A proline sits between a histidine and an aspartate in a surface loop of this protease, beside a patch of aromatic and aliphatic side chains on neighbouring helices. Together, loop and patch form the site for a 93-residue helical minibinder. Every structure and outcome here is a computed prediction, with no bench measurement behind it.

The protease target: MELLCPAGNLPALKAAIENGADAVYIGLKDDTNARHFAGLNFTEKKLQEAVSFVHQHRRKLHIAINTFAHPDGYARWQRAVDMAAQLGADALILADIAMLEYASERYPHIERHVSVQASATNEEAIRFYHRNFDVARVVLPRVLSIHQVKQLARATPVPLEVFAFGSLCIMAEGRCYLSSYLTGESPNTVAPVRLPASYAGSKRRRGWNRVSTKC

The starting binder: DEKDIEEIFKLIEKVIKKYKLDEESSKVLFNLFDSLLEFEKKMTKAQFKILKDFLKFYTKNKPSFFYLLSDIQFYKAYGAEVFKKEFYKAYEN

This is the structural model for those sequences.
């Protein structure tokens, strides 16, 4: 079993590694990171320090670029992917399909992990990510029951990551993440909306049935 | 209304043919739009126009299919008004 801990700053990252985390995941100090808080995330300079420290301890660093690229702003997300790869990230946690493609083509040697933000909660979705981007891991949302997780694990060849309750990641991680997303954006520039519940087993109606028979 | 929905499905079929999508990719596309269609009960004529303009852009210009999917992910995450602002800004550039 691999222990993966979040870290909001360099001291927290060092503490997690020193206390036995096998990997740490971090995000940039901007809106490419779904866990963005003012003053709580990494600048490019601090990322360099983080990578050096984690690798000196022979552990792994995952970098989250797990929001959806603006139609006018793909280059900024691509820049974030490039920076994370060039700094030596061991994996990229991605949600945006265009960024999954970009990273798979440009940095095929760096693992892509599908973020919980992508809501990949059924076999069909996981197979799509696997076939198109050779993803190494899919992070499942907490809303899935243990039985649903077991069913997916049997049905898919892609390793699954789940949120576990421990002293470092217990109660607040999901809430802090969601709260930051909702409070960190202006209603006038980008209105954050809750992603719909997972598309588990296409809710299919009308259009799906009619068109699927033609394919 | 039903005319708007029929026009959306015709445009989706054009996208499938234009990109020569296999069955799995077509299912992904339909699943994403099926999620948007659950907002149909609340959709305005203006929102339908945004979706029509979006689909027409992809049938005419043919950027990567994965950019189409990324734009749909953005629409679902941020809603029609944010998408309208960002998409038309990108389209005009």
């Amino acid at each position: 079993m691999e222990l993966l801990c979040p870290a909001g700053n360099l001291p927290a990252l060092k503490a997690a590694i020193e206390n036995g985390a096998d990997a740490v995941y971090i995000g940039l100090k901007d809106d490419t990171n779904a866990r963005h808080f003012a003053g709580l995330n990494f600048t490019e300079k601090k990322l360099q320090e983080a990578v050096s420290f984690v690798h000196q301890h022979r552990r792994k660093l995952h970098i989250a670029i797990n929001t959806f690229a603006h139609p006018d702003g793909y280059a900024r997300w691509q820049r974030a992917v490039d920076m994370a790869a060039q700094l030596g990230a061991d994996a990229l946690i991605l949600a945006d399909i265009a960024m999954l493609e970009y990273a798979s083509e440009r940095y095929p040697h760096i693992e892509r992990h599908v973020s919980v933000q992508a809501s990949a909660t059924n076999e069909e979705a996981i197979r799509f990510y696997h076939r198109n981007f050779d993803v190494a891991r899919v992070v499942l949302p907490r809303v899935l029951s243990i039985h649903q997780v077991k069913q997916l694990a049997r049905a898919t060849p892609v390793p699954l990551e789940v949120f576990a309750f421990g002293s470092l990641c217990i109660m607040a991680e999901g809430r802090c993440y969601l709260s930051s997303y909702l409070t960190g954006e202006s209603p006038n520039t980008v209105a954050p909306v809750r992603l719909p519940a997972s598309y588990a087993g296409s809710k299919r109606r009308r259009g799906w049935n009619r068109v699927s028979t033609k394919c | 209304d039903e005319k708007d929905i029929e026009e959306i499905f015709k445009l989706i079929e054009k996208v499938i043919k234009k990109y020569k999508l296999d069955e799995e990719s077509s299912k992904v596309l339909f699943n994403l739009f099926d999620s948007l269609l659950e907002f149909e009960k609340k959709m305005t004529k203006a929102q339908f126009k945004i979706l029509k303009d979006f689909l027409k852009f992809y049938t005419k210009n043919k950027p990567s299919f994965f950019y189409l999917l990324s734009d749909i992910q953005f629409y679902k995450a941020y809603g029609a008004e944010v998408f309208k602002k960002e998409f038309y800004k990108a389209y005009e550039n």

The binder's fourth helix lies across the site, reaching from the target's Ile97 and Phe128 to the loop that carries Phe68, His70, Pro71 and Asp72. Its second and fifth helices add contacts on either side. Each round mutates the current lead, which at first is this starting binder.

Round one combines p.Lys27Arg, p.Phe74Ala and p.Ala77Leu, and predicted engagement of the target falls sharply. In the lead, Lys27 rests against the target's Glu124 and Trp208, Phe74 covers target Phe68, His70 and Pro71, and Ala77 also meets Phe68. The variant has no reliable placement. Removing a ring and crowding its neighbour could spoil the fit against the loop, but the three changes cannot be separated.

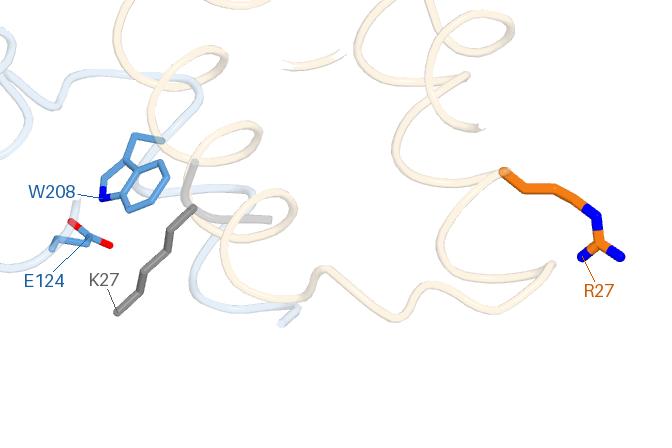
The p.Lys27Arg mutation laid onto the lead's pose, with the old side chain gray, the new one orange and target Glu124 and Trp208 blue. Only one of the repeated predictions is pictured each time, with dashes for its possible hydrogen bonds; some don't hold up in repeat predictions, and the text doesn't count them.

Round two tests p.Lys27Ala, p.Asp34Glu and p.Ala77Asp. The computed verdict is a heavy loss, again without a dependable pose. Alanine has little of Lys27's reach toward target Glu124 and Trp208, while Asp34 only grazes target Lys203 and Arg205 to begin with. Aspartate at 77 would put a charge beside the target's Phe68 ring, one plausible cost among several.

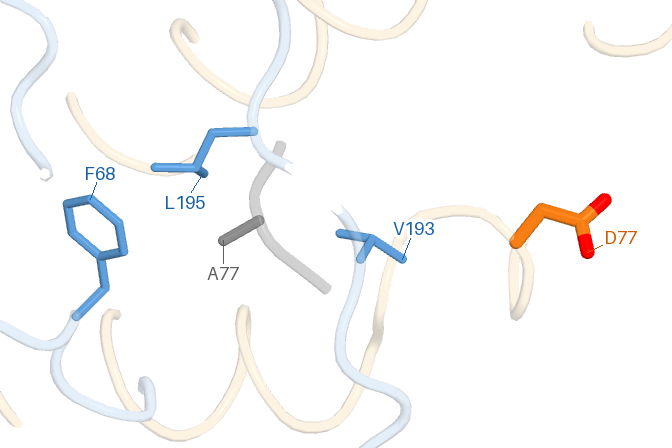
The p.Ala77Asp mutation laid onto the lead's pose, with target Phe68, Val193 and Leu195.

Carrying p.Phe66Tyr in round three, the binder is predicted to be weaker than the current lead. Phe66, on the fourth helix, nestles among target Ile97, Glu101, Phe128, Asn132 and Phe133. Tyrosine hydrogen-bonds to Asn132 but loses Phe128, and the shifted binder gives up Ser64's hydrogen bond to target Glu101. This largely greasy pocket seems to suit a ring without a hydroxyl.

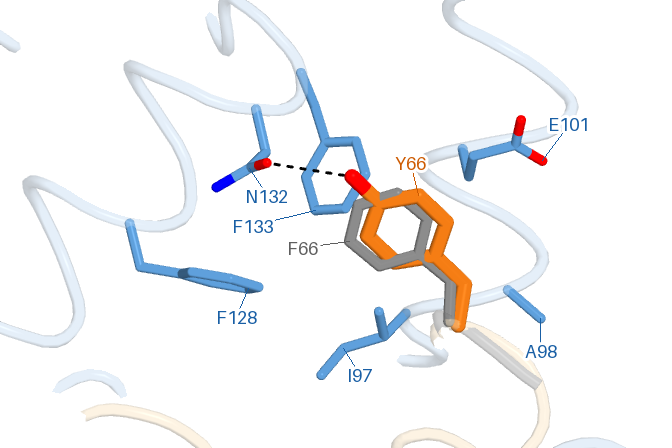
The p.Phe66Tyr mutation among target Ile97, Glu101, Phe128, Asn132 and Phe133.

With p.Ser64Tyr in round four, modelled engagement wanes. This binder loop position keeps its hydrogen bond to target Glu101 and now leans against it too. However, the pose moves, separating Phe66 from target Phe128 and breaking Ser70's hydrogen bond to target Tyr74. The added bulk apparently costs more elsewhere than it earns locally.

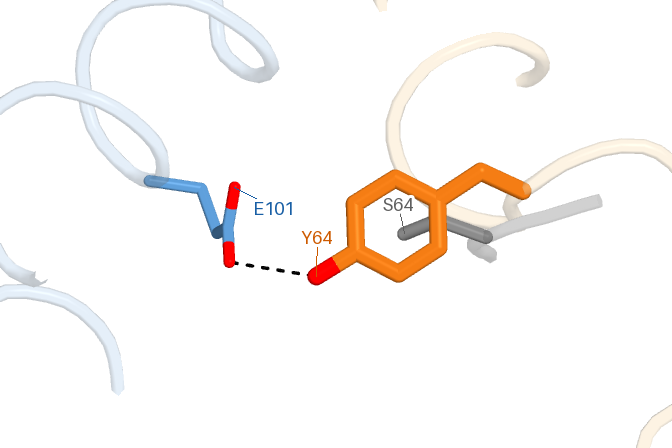
The p.Ser64Tyr mutation beside target Glu101.

Round five pairs p.Phe66Lys with p.Val82Pro, for a predicted loss. Lysine forms a salt bridge with target Glu101 and still touches Ile97 and Phe133, but lets go of Phe128 and Asn132. Position 82 has no lasting target contact in either form, although proline could disturb the fifth helix. Either mutation may be responsible.

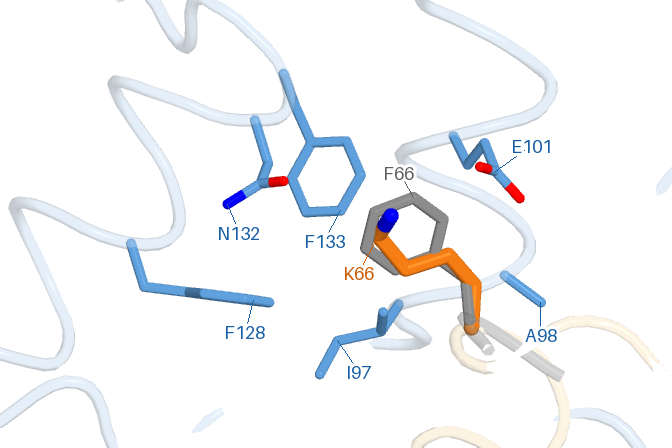
The p.Phe66Lys mutation with target Ile97, Glu101, Phe128 and Phe133.

Round six brings p.Glu86Ser, and the binder is expected to hold more tightly. On the fifth helix, Glu86 simply lies against target Pro71. Serine keeps that contact and, in an adjusted pose, hydrogen-bonds to both the backbone and side chain of target Asp72. A small, neutral hydroxyl is probably a better neighbour for aspartate than another carboxylate. This variant becomes the current lead.

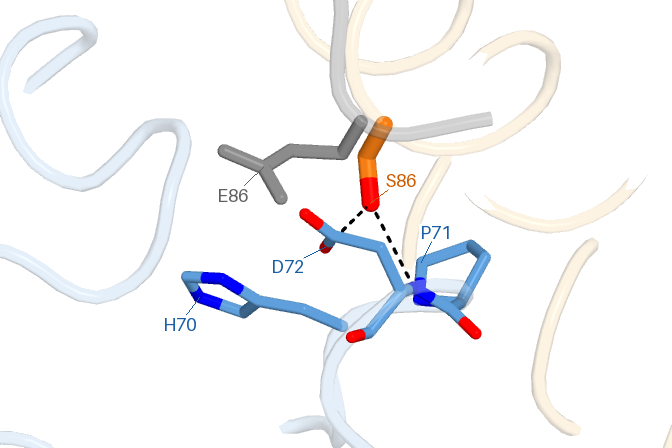
The p.Glu86Ser mutation beside target His70, Pro71 and Asp72.

Under p.Gln73Tyr in round seven, predicted engagement drops steeply. Gln73, on the fourth helix, fits against target Phe68 and Ile97 while hydrogen-bonding to the backbone of Ala95 and Ile97. With tyrosine, no trustworthy pose emerges. A rigid ring likely cannot reproduce the bonds that a slender amide makes here.

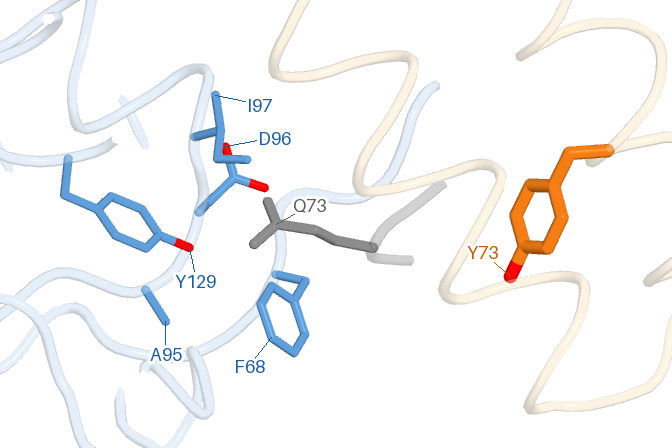
The p.Gln73Tyr mutation laid onto the lead's pose, with target Phe68, Ala95, Asp96 and Ile97.

Round eight tries p.Phe66Asp, and the computed verdict is a large loss. Aspartate abandons the ring's contacts with target Ile97, Phe128, Asn132 and Phe133, and sits close to the like charge of Glu101. As the binder shifts, Ser64, Leu69 and Ser70 each lose a contact too. Lost packing and repulsion probably compound each other.

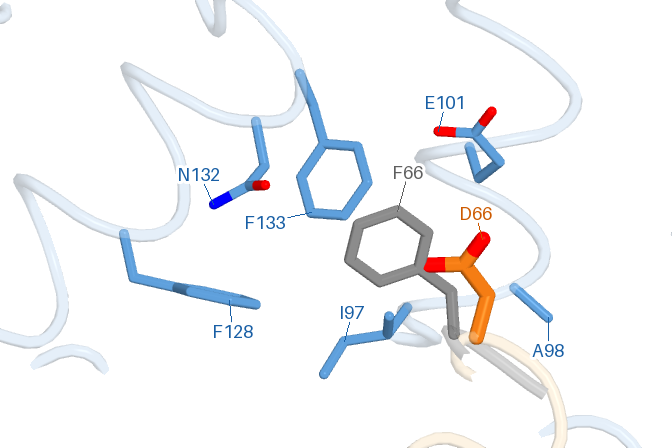
The p.Phe66Asp mutation with target Ile97, Glu101, Phe128 and Phe133.

Carrying p.Ser70Asp, p.Tyr78His and p.Ser86Asn in round nine, the binder is predicted to be far weaker, and its placement is uncertain. In the lead, Ser70 hydrogen-bonds to target Tyr74 and Asp96, Tyr78 just brushes target Phe68, and Ser86 holds target Asp72. An acid facing Asp96 is a natural suspect, though disturbing Ser86 could matter as well.

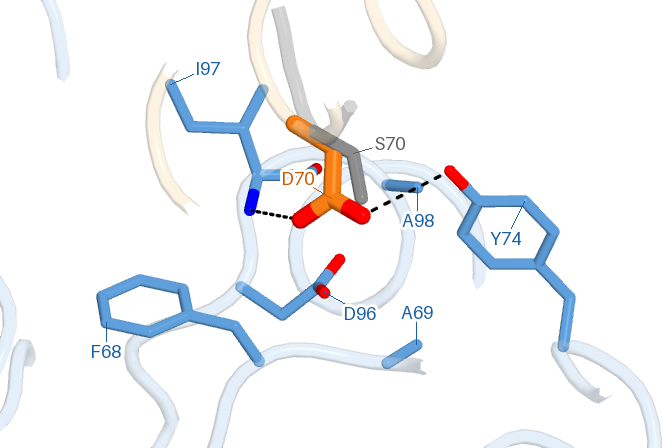
The p.Ser70Asp mutation with target Tyr74, Asp96 and Ala98.

Round ten combines p.Gln73Tyr, p.Ser86Arg and p.Ala90Asn, and modelled engagement plunges. No convincing pose remains. Besides replacing Gln73's backbone-binding amide, the variant enlarges two small residues that sit against target Pro71 and Asp72. Tyrosine at 73 is already very costly alone, so this says little about the other two.

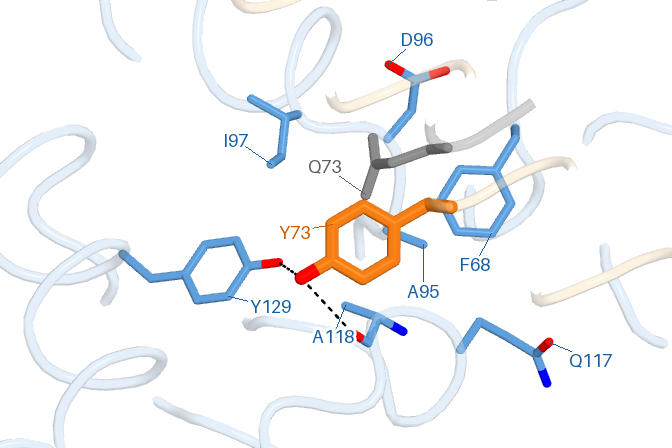
The p.Gln73Tyr mutation with target Phe68, Ala95, Ile97 and Tyr129.

Round eleven tests p.Ser70Phe, a severe predicted loss. Ser70 tucks against target Tyr74 and Ala98, with hydrogen bonds to Tyr74 and Asp96. Phenylalanine cannot make those side-chain bonds and needs much more room, which may be why the binder finds no settled position.

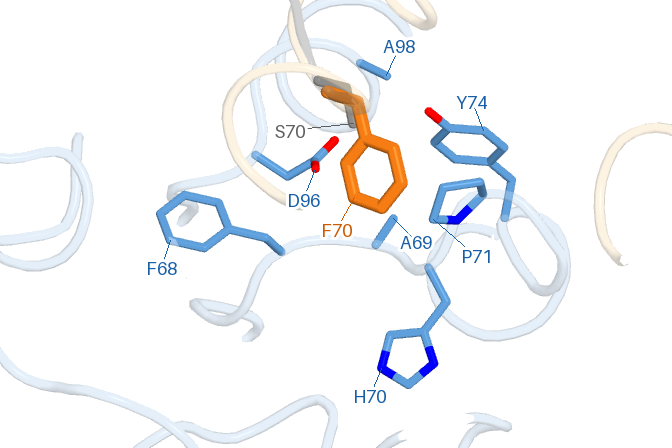
The p.Ser70Phe mutation laid onto the lead's pose, with target Tyr74, Asp96 and Ala98.

With p.Lys89Glu in round twelve, the binder is expected to be weaker than the current lead. Lys89, on the fifth helix, forms a salt bridge with target Asp72. Glutamate still touches that residue but cannot pair with its charge, the likely source of the decline.

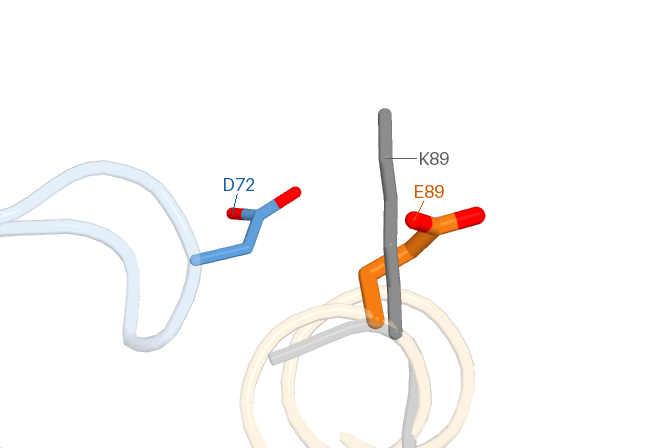
The p.Lys89Glu mutation beside target Asp72.

In round thirteen, p.Phe66Lys joins p.Ala77Glu, and predicted engagement diminishes. Lys66 again bridges to target Glu101 and this time hydrogen-bonds to Asn132, while Glu77 keeps alanine's contact with target Phe68. Neither mutation is isolated, but every replacement tried for Phe66 loses target Phe128, suggesting that new polar bonds do not repay that aromatic contact.

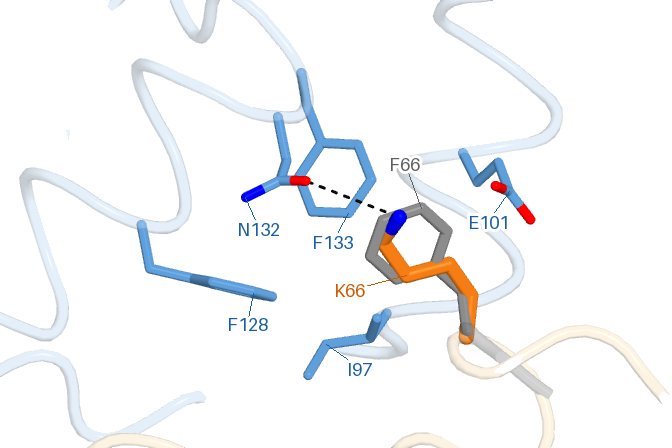
The p.Phe66Lys mutation with target Glu101, Phe128, Asn132 and Phe133.

Round fourteen combines p.Ala46Glu, p.Tyr67Lys and p.Phe74His. The computed verdict is a gain. Position 46 has no steady contact before or after. Lys67 retains tyrosine's packing and backbone hydrogen bond with target Tyr74, but drops target Ala98 and Gln78. The binder's His74 stays against target Phe68 and Pro71 and adds a hydrogen bond to His70. In the shifted pose, binder Tyr78 settles onto Phe68 and bonds to its backbone. A polar ring plausibly suits this partly polar loop, although no mutation earns the credit alone. All three carry forward.

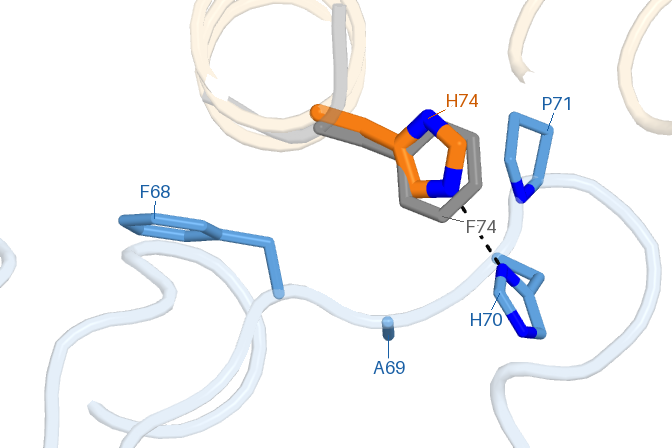
The p.Phe74His mutation, with the old binder laid onto the new pose, beside target Phe68, His70 and Pro71.

Carrying p.Ala80Pro and p.Glu92Met in round fifteen, the binder is predicted to be stronger than the current lead. Neither position, on the fifth helix and in the loop after it, touches the target consistently before or after. The pose adjusts so that binder His74 packs against target His70, while binder Asp71 leaves target Pro71. These contacts do not clearly explain the gain. Both mutations are kept.

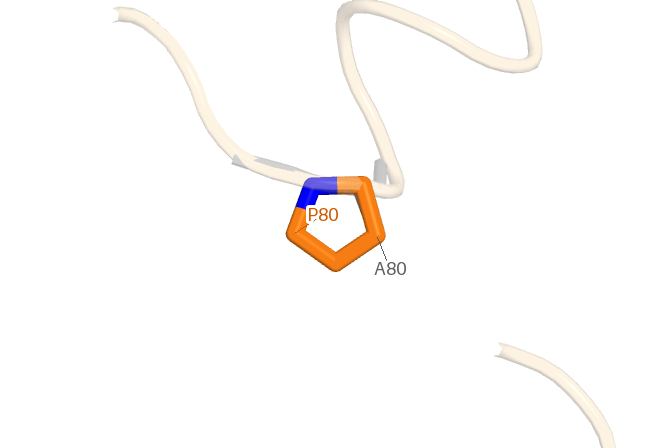
The p.Ala80Pro mutation, with no target residue close enough to be drawn.

That variant is the best design overall, with a confidently modelled interface and far better predicted binding than the start. It carries p.Ala46Glu, p.Tyr67Lys, p.Phe74His, p.Ala80Pro, p.Glu86Ser and p.Glu92Met.

Its sequence: DEKDIEEIFKLIEKVIKKYKLDEESSKVLFNLFDSLLEFEKKMTKEQFKILKDFLKFYTKNKPSFFKLLSDIQHYKAYGPEVFKKSFYKAYMN

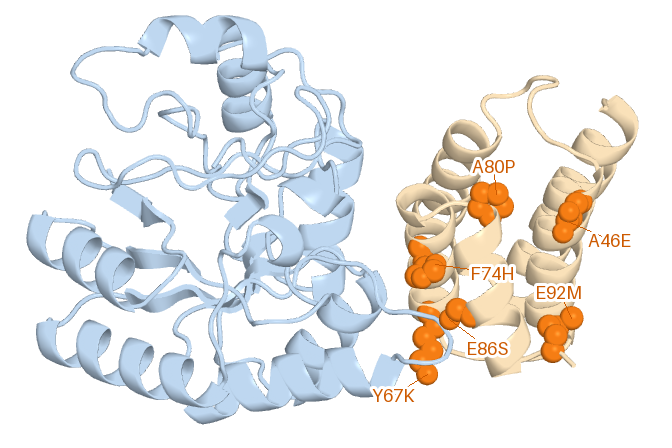
The whole final complex, with the target pale blue, the binder pale orange and side chains that differ from the start as orange spheres.

For this target, the predictions favor a fourth helix that combines greasy packing with compact hydrogen bonders. Phenylalanine at binder position 66 fills the pocket around target Ile97, Phe128 and Phe133, with Leu69 alongside. Serines at 64 and 70 reach target Glu101 and Asp96, and glutamine at 73 holds the backbone of target Ala95 and Ile97. Against the target's loop, the best model places histidine at 74, alanine at 77 and tyrosine at 78, though none is tested alone. Target Asp72 is best met by a small hydroxyl at 86 and a positive charge at 89.

The predictions argue against aromatic bulk at binder positions 64, 70 and 73, polar or charged replacements at 66, and acidic side chains facing the target's Asp72 or Glu101.